# Nanobody design against Paragonimus actin depolymerizing factor

Target, actin depolymerizing factor from Paragonimus: MASGIKANDHCFEVYNDIKRKRKYLYAIFKIVAADIVVDKTSDPGATFDDFFEDMKQRTESGCYAVLDFSAPGISGSHLVFTSWICDSLPVKTKMLYASSKDAFRRALDGIKFHIQASDLSEISLPSMTSAALVALNLHPIS

Starting nanobody (numbered sequentially, not by an antibody scheme): QVQLVESGGGLVQAGGSLRLSCAASGSTSSILITGWYRQAPGKQRELVAAIARSGMIEYADSVKGRFTLSRDNAKNTVYLQMNSLKPEDTAVYYCNVLSGEEYWGQGTQVTVSS

Computed backbone of the complex, before any changes:
Amino acid sequence: MASGIKANDHCFEVYNDIKRKRKYLYAIFKIVAADIVVDKTSDPGATFDDFFEDMKQRTESGCYAVLDFSAPGISGSHLVFTSWICDSLPVKTKMLYASSKDAFRRALDGIKFHIQASDLSEISLPSMTSAALVALNLHPIS
Amino acid sequence: QVQLVESGGGLVQAGGSLRLSCAASGSTSSILITGWYRQAPGKQRELVAAIARSGMIEYADSVKGRFTLSRDNAKNTVYLQMNSLKPEDTAVYYCNVLSGEEYWGQGTQVTVSS
């Protein structure tokens, strides 16, 4: 418990719904006081563009997310953990999210790769595809 | 509830050193971030340095390499070692603790003479 911030049980319930049931494409989490809580789960039929827009809307607050990521040139789908900490956030907000990130991510068994983003372009489809290819030891589509 | 006792301020010549202490008591197990802020006359309060419970430390660019933040968990105390002090460092220094709510110390004056 390095940061003193803990995820509540609902976070793990939502994560397992993604991992085991594919109930959501993604979920977004936030820090409230000393807890990580679920902020939003994706709608049925959600797309990557929906995920990107939800992340963009949180530029001034920061967030974590789990996404069941897929893209052309990648076999299957893979769980990705994203830490969205825009550089413009207040220092204390950045410190809370940065210090809690690894403990939360490690508690989510089955995450294939993770993204630490300080700029919105780092969570674009091309950027996440590149990160996924590296994590899977695959070459880019030529 | 968290109570903060600051100490270590004073008058020092440029190039000198001071060590500030911020001792916390009360609900200290809930502390997430402890930091030092400063406010010079006519200026806004600004971050100097902060340490998260994890050990992550952030410094203002103006103090990097000159100031060092450290923590003694057994005493619930955070120290700010200020070396190579400049007249521009003259300010009231405030300890700040985030533990769900924010708590501020009363402030300690640091005056650096040329």

All structures and binding outcomes here were computed, and none was measured experimentally.

## Variant 1

The starting nanobody, serving as the template, received two CDR1 edits: L to Q at position 32 and I to F at position 33. The calculation strongly disfavored them. L32 had rested against target G4, I5 and L96, and I33 against target K92 and L96, but the variant could not be placed reliably. A polar amide or a bulky ring may have suited this largely nonpolar patch poorly.

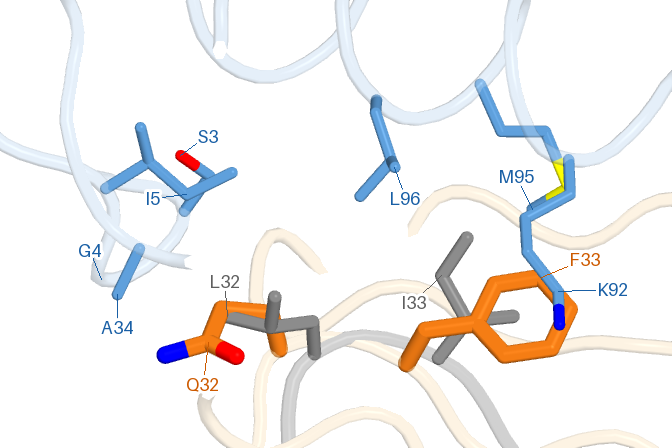
Binder edits L to Q at position 32 and I to F at position 33 near target G4, I5, K92 and L96, with old side chains gray, new ones orange and target residues blue. The close-ups each come from a single predicted structure, whose polar contacts are dashed; the description keeps to bonds found in a majority of the models.

## Variant 2

Changing I to L at position 33 and S to D at position 54, in CDR2, was also strongly disfavored. No dependable binding mode emerged to compare with I33's packing or S54's backbone hydrogen bond to target A2. Either the shifted branch point or the added charge could have been responsible.

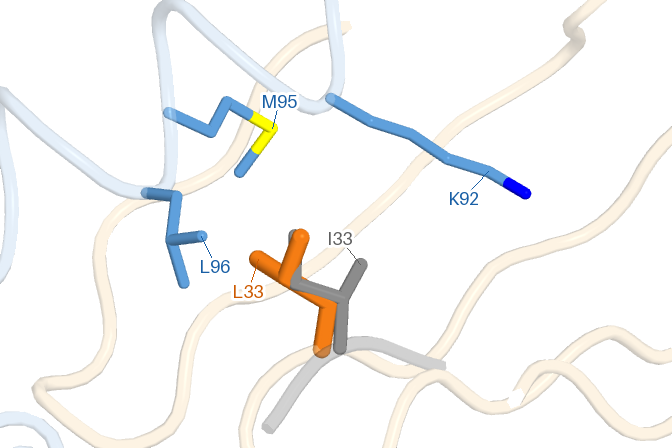
Binder I to L at position 33, with target K92, M95 and L96.

## Variant 3

This variant combined L to F at position 32 with R to P at position 53, and the calculation went heavily against it. R53 had lain against target S3 and G4, whereas the new complex was too uncertain to interpret. Proline restricts the backbone and may have distorted CDR2.

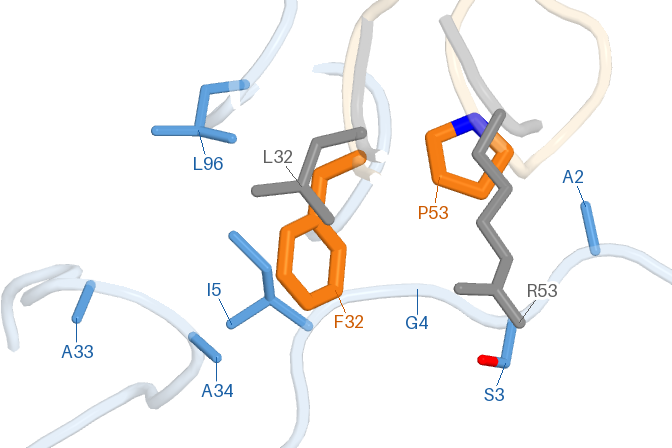
Binder L to F at position 32 and R to P at position 53, with target S3, G4, I5 and L96.

## Variant 4

A to S at position 50, in CDR2, and L to T at position 98, in CDR3, were disfavored together. S50 touched target M95 as alanine had. T98 gave up leucine's contact with target L96 to pack against and hydrogen-bond with K92. The new bond may not have repaid the lost nonpolar contact, or serine may have been too polar beside methionine.

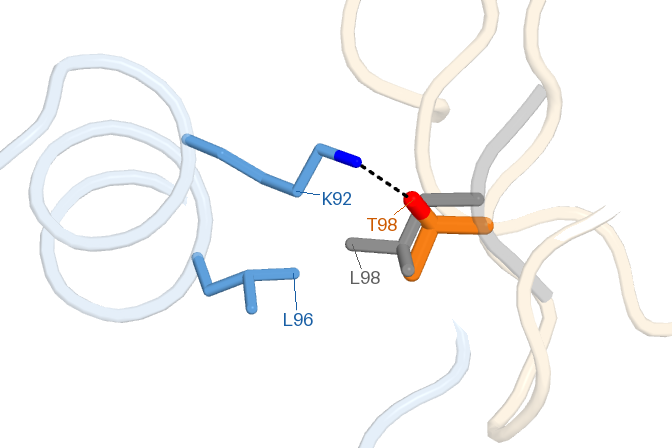
Binder L to T at position 98, with target K92 and L96.

## Variant 5

L to F at position 32 returned with R to S at position 53, and the calculation disfavored the pair. F32 kept target I5 and reached A34 but lost G4 and L96. S53 traded arginine's packing for a hydrogen bond to the target A2 backbone. Only position 53 differed from variant 3, so serine appeared better tolerated than proline.

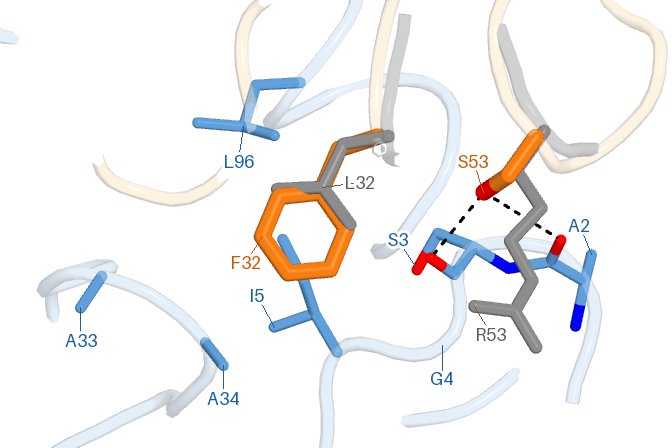
Binder L to F at position 32 and R to S at position 53, with target A2, G4, I5, A34 and L96.

## Variant 6

The edits R to Y at position 53 and L to D at position 98 were favored by the calculation. Where arginine had touched target S3 and G4, Y53 packed against G4, I5 and S99 and hydrogen-bonded to S100 and the S99 backbone. Neighboring binder S54 gained packing and a hydrogen bond with S99. D98 exchanged contact with target L96 for a salt bridge to K92.

Tyrosine's ring and hydroxyl plausibly suited a site where a target loop met helical serines, while aspartate complemented lysine's charge. Their separate contributions were unknown, and both entered the template.

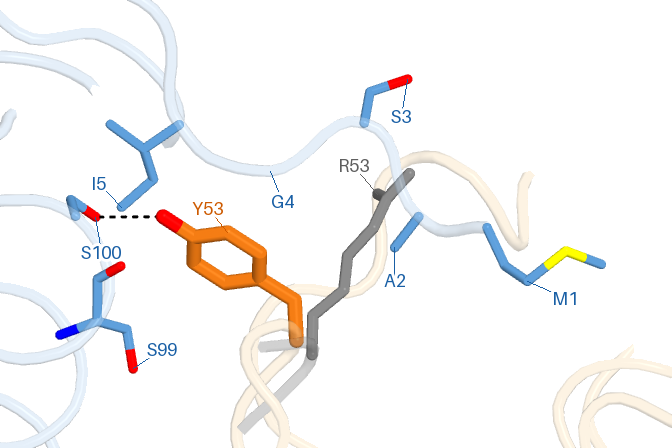
Binder R to Y at position 53, with target S3, G4, I5, S99 and S100.

## Variant 7

Next came M to L at position 56, in CDR2, and G to V at position 100, in CDR3, which the calculation favored. M56 had touched target M95 and A98, while L56 touched only M95. G100 had grazed target A33, and V100 made no persistent contact. The contacts did not explain the gain, though less flexible residues may have steadied the loops. Both edits were carried forward.

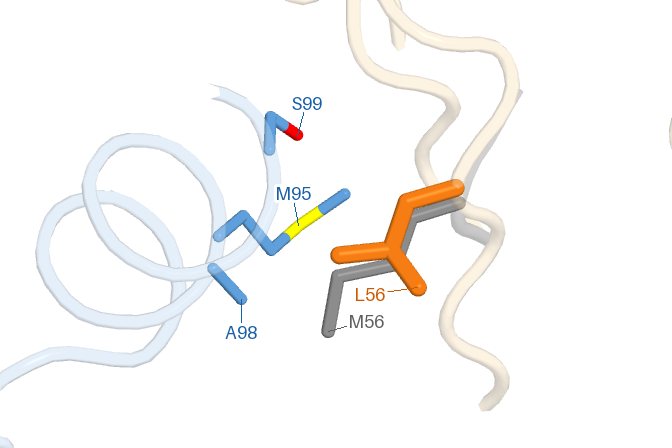
Binder M to L at position 56, with target M95, A98 and S99.

## Variant 8

With A to R at position 52 and S to G at position 54, the design was strongly disfavored. A52 had sat just within reach of target M95 and S99, and S54 had hydrogen-bonded to S99. The variant's placement was unreliable. Arginine may have crowded the site, and glycine lacked serine's hydroxyl.

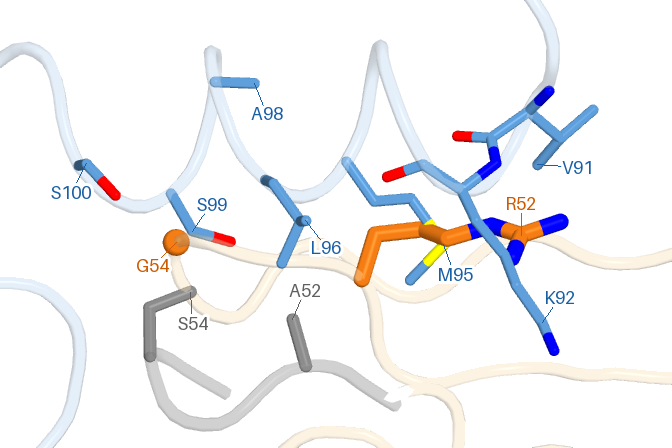
Binder A to R at position 52 and S to G at position 54, laid onto the template's pose, with target M95 and S99.

## Variant 9

The calculation strongly disfavored T to S at position 28, in CDR1, combined with D to P at position 98. T28 had only brushed target M1 and A2, whereas D98 had formed a salt bridge with K92. No trustworthy complex resulted. Proline seemed the likelier cause, since it removed the charge and constrained CDR3.

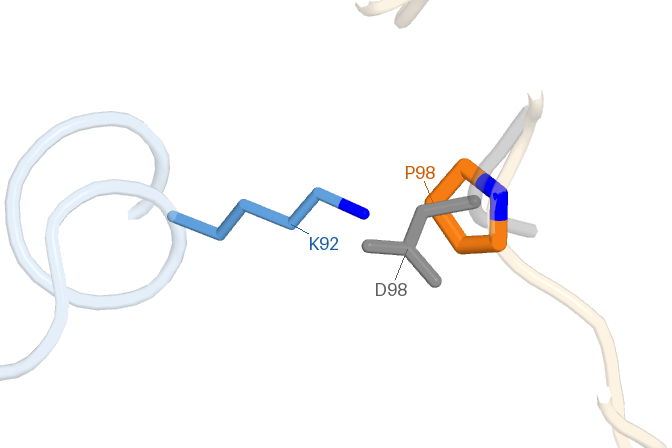
Binder D to P at position 98, laid onto the template's pose, with target K92.

## Variant 10

Two adjacent CDR2 edits, I to L at position 57 and E to W at position 58, were favored. I57 had made no lasting contact, and L57 only skimmed target M95. W58 packed against target V91 and M95, as glutamate had. A broad indole probably covered these nonpolar side chains better than a charged group, although its effect was not isolated. The template took both edits.

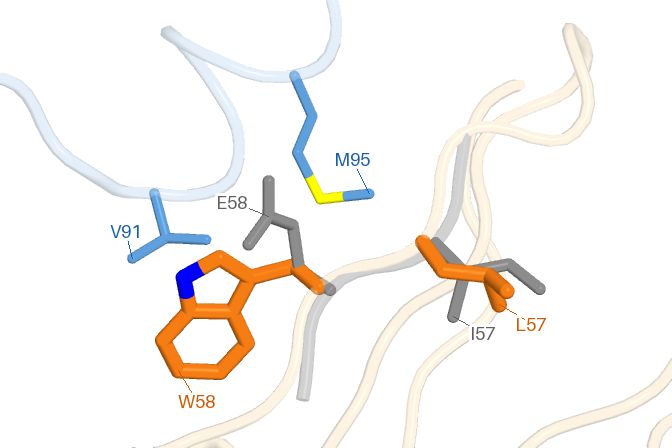
Binder I to L at position 57 and E to W at position 58, with target V91 and M95.

## Variant 11

Changing Y to R at position 53 and W to Y at position 58 was disfavored by the calculation. Arginine returned to target S3 and G4, giving up tyrosine's contacts with I5, S99 and S100, and binder S54 lost its hydrogen bond to S99. Y58 still touched target V91 and M95. The losses suggested that Y53 helped position its neighbor, though the smaller ring at 58 may also have mattered.

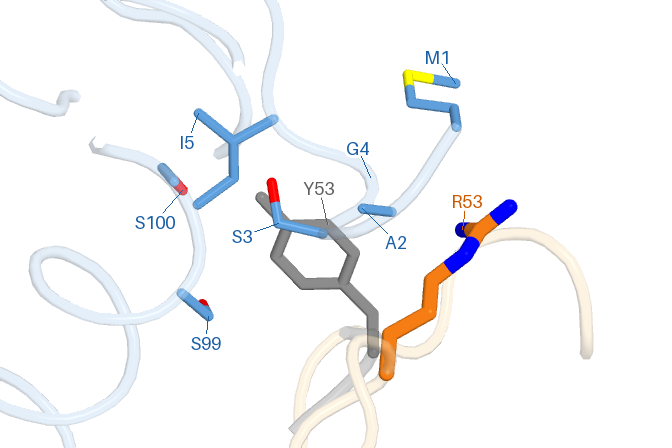
Binder Y to R at position 53, with target S3, G4, I5, S99 and S100.

## Variant 12

A to V at position 52 and Y to G at position 53 made a strongly disfavored combination. V52 packed against target M95, but G53 merely grazed A2 and S3. Binder L32 lost target G4 and I5, and S54 again lost its hydrogen bond. New contacts from binder L56 to target S99 and binder R71 to target M1 suggested a shifted interface, perhaps because the ring no longer braced it.

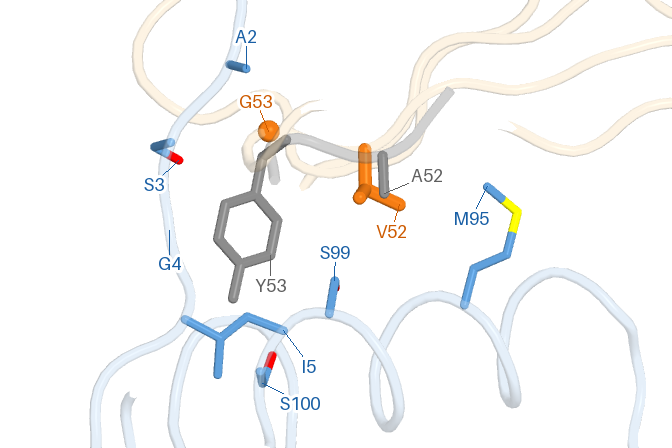
Binder A to V at position 52 and Y to G at position 53, with target G4, I5, M95, S99 and S100.

## Variant 13

Here the edits were L to V at position 32 and A to V at position 50, and the calculation disfavored them. The template's L32 touched target G4, I5, A34 and L96, and the shorter valine missed G4. V50 still met target M95, while binder D98 lost its packing against K92. Reduced reach at 32 or extra bulk at 50 may have loosened the fit.

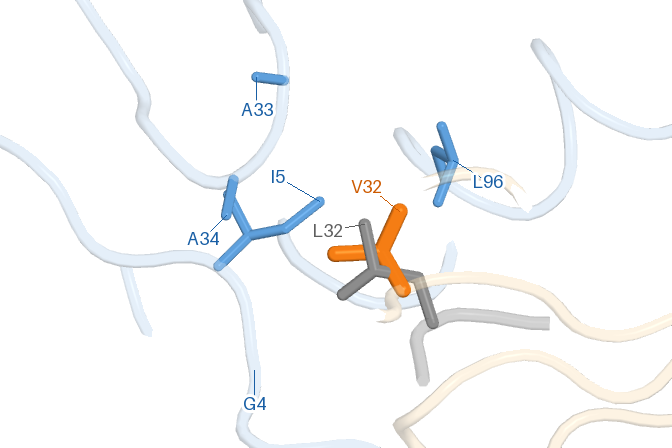
Binder L to V at position 32, with target G4, I5, A34 and L96.

## Variant 14

The calculation came out strongly against L to M at position 32 with L to K at position 56. M32 gained target A33 but lost G4. K56 left target M95 for A98 and S99, possibly because a charged side chain was a poor partner for methionine.

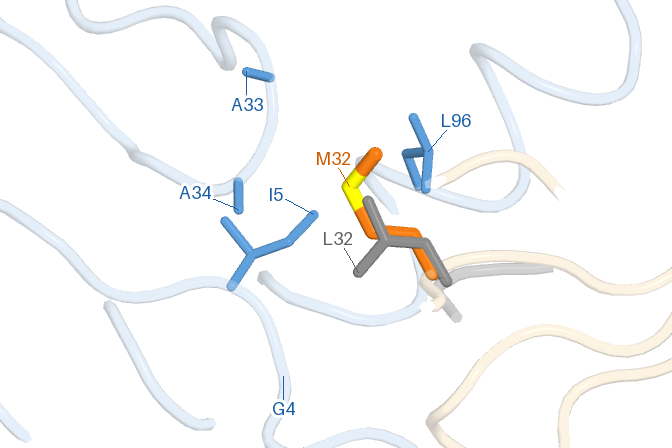
Binder L to M at position 32, with target G4, I5, A33, A34 and L96.

## Variant 15

L to R at position 32, again with L to K at position 56, was disfavored. R32 kept target I5 and L96 and hydrogen-bonded to the A33 backbone, but lost G4 and A34. K56 touched only target A98, and binder D98 stopped packing against K92. The penalty was milder than in variant 14, perhaps owing to that hydrogen bond.

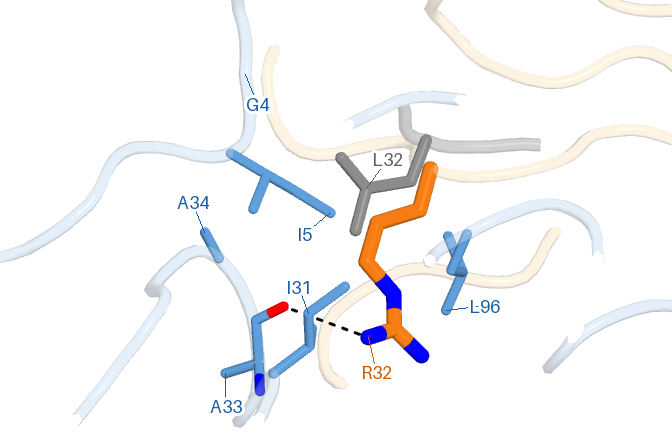
Binder L to R at position 32, with target G4, I5, A33, A34 and L96.

## Variant 16

S to D at position 54 and W to E at position 58 were disfavored by the calculation. D54 preserved the packing and hydrogen bond with target S99, E58 still touched V91 and M95, and binder I33 gained M95. These contacts did not explain the decline. As in variant 10, glutamate may have suited the nonpolar patch less well than tryptophan, though the charge at 54 could also have contributed.

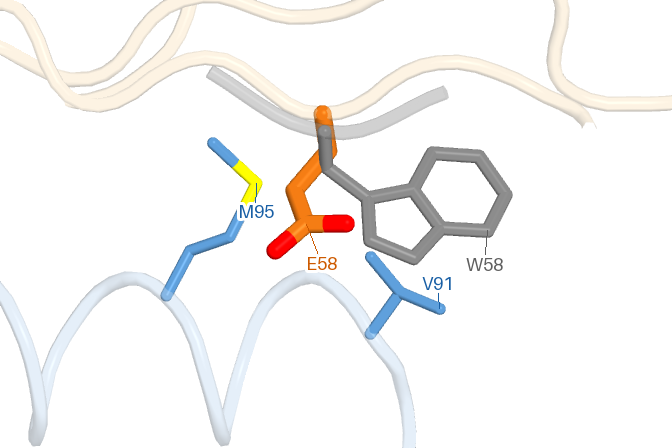
Binder W to E at position 58, with target V91 and M95.

## What the predictions favored

Variant 10 was the best overall, carrying Y53, L56, L57, W58, D98 and V100. The calculation strongly favored it over the starting nanobody and modelled its interface with confidence.

Final nanobody: QVQLVESGGGLVQAGGSLRLSCAASGSTSSILITGWYRQAPGKQRELVAAIAYSGLLWYADSVKGRFTLSRDNAKNTVYLQMNSLKPEDTAVYYCNVDSVEEYWGQGTQVTVSS

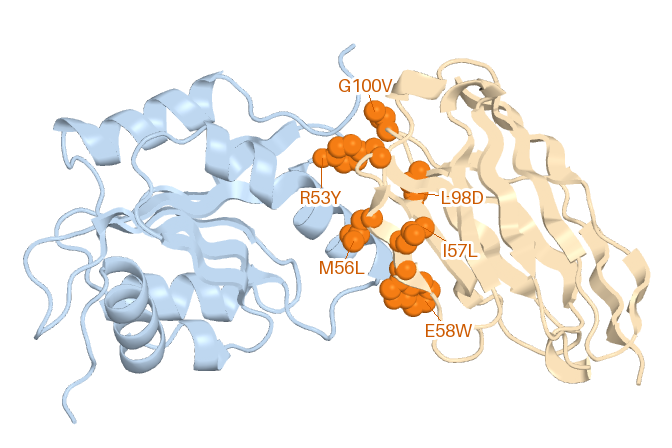
The final complex, with the target pale blue, the binder pale orange and side chains that differ from the start as orange spheres.

The predictions favored nonpolar cover for the target's helical V91, M95 and L96, supplied by binder L32, I33, L47, A50, L56 and W58. Leucine at 32 also reached target G4, which no confidently placed replacement did. Target K92 was best met by acidic and polar groups, with salt bridges from binder D98 and E102 and hydrogen bonds from Y37 and N96. Between target G4 and I5 and the serines S99 and S100, the preferred arrangement was a hydrogen-bonding aromatic, Y53, beside a small polar S54.

Because edits came in pairs, individual preferences remained inferences. The predictions argued against replacing binder L32, I33, Y53 or S54, enlarging A50 or A52, putting proline at 53 or 98, and placing charges at 56 or 58 beside the target's nonpolar patch.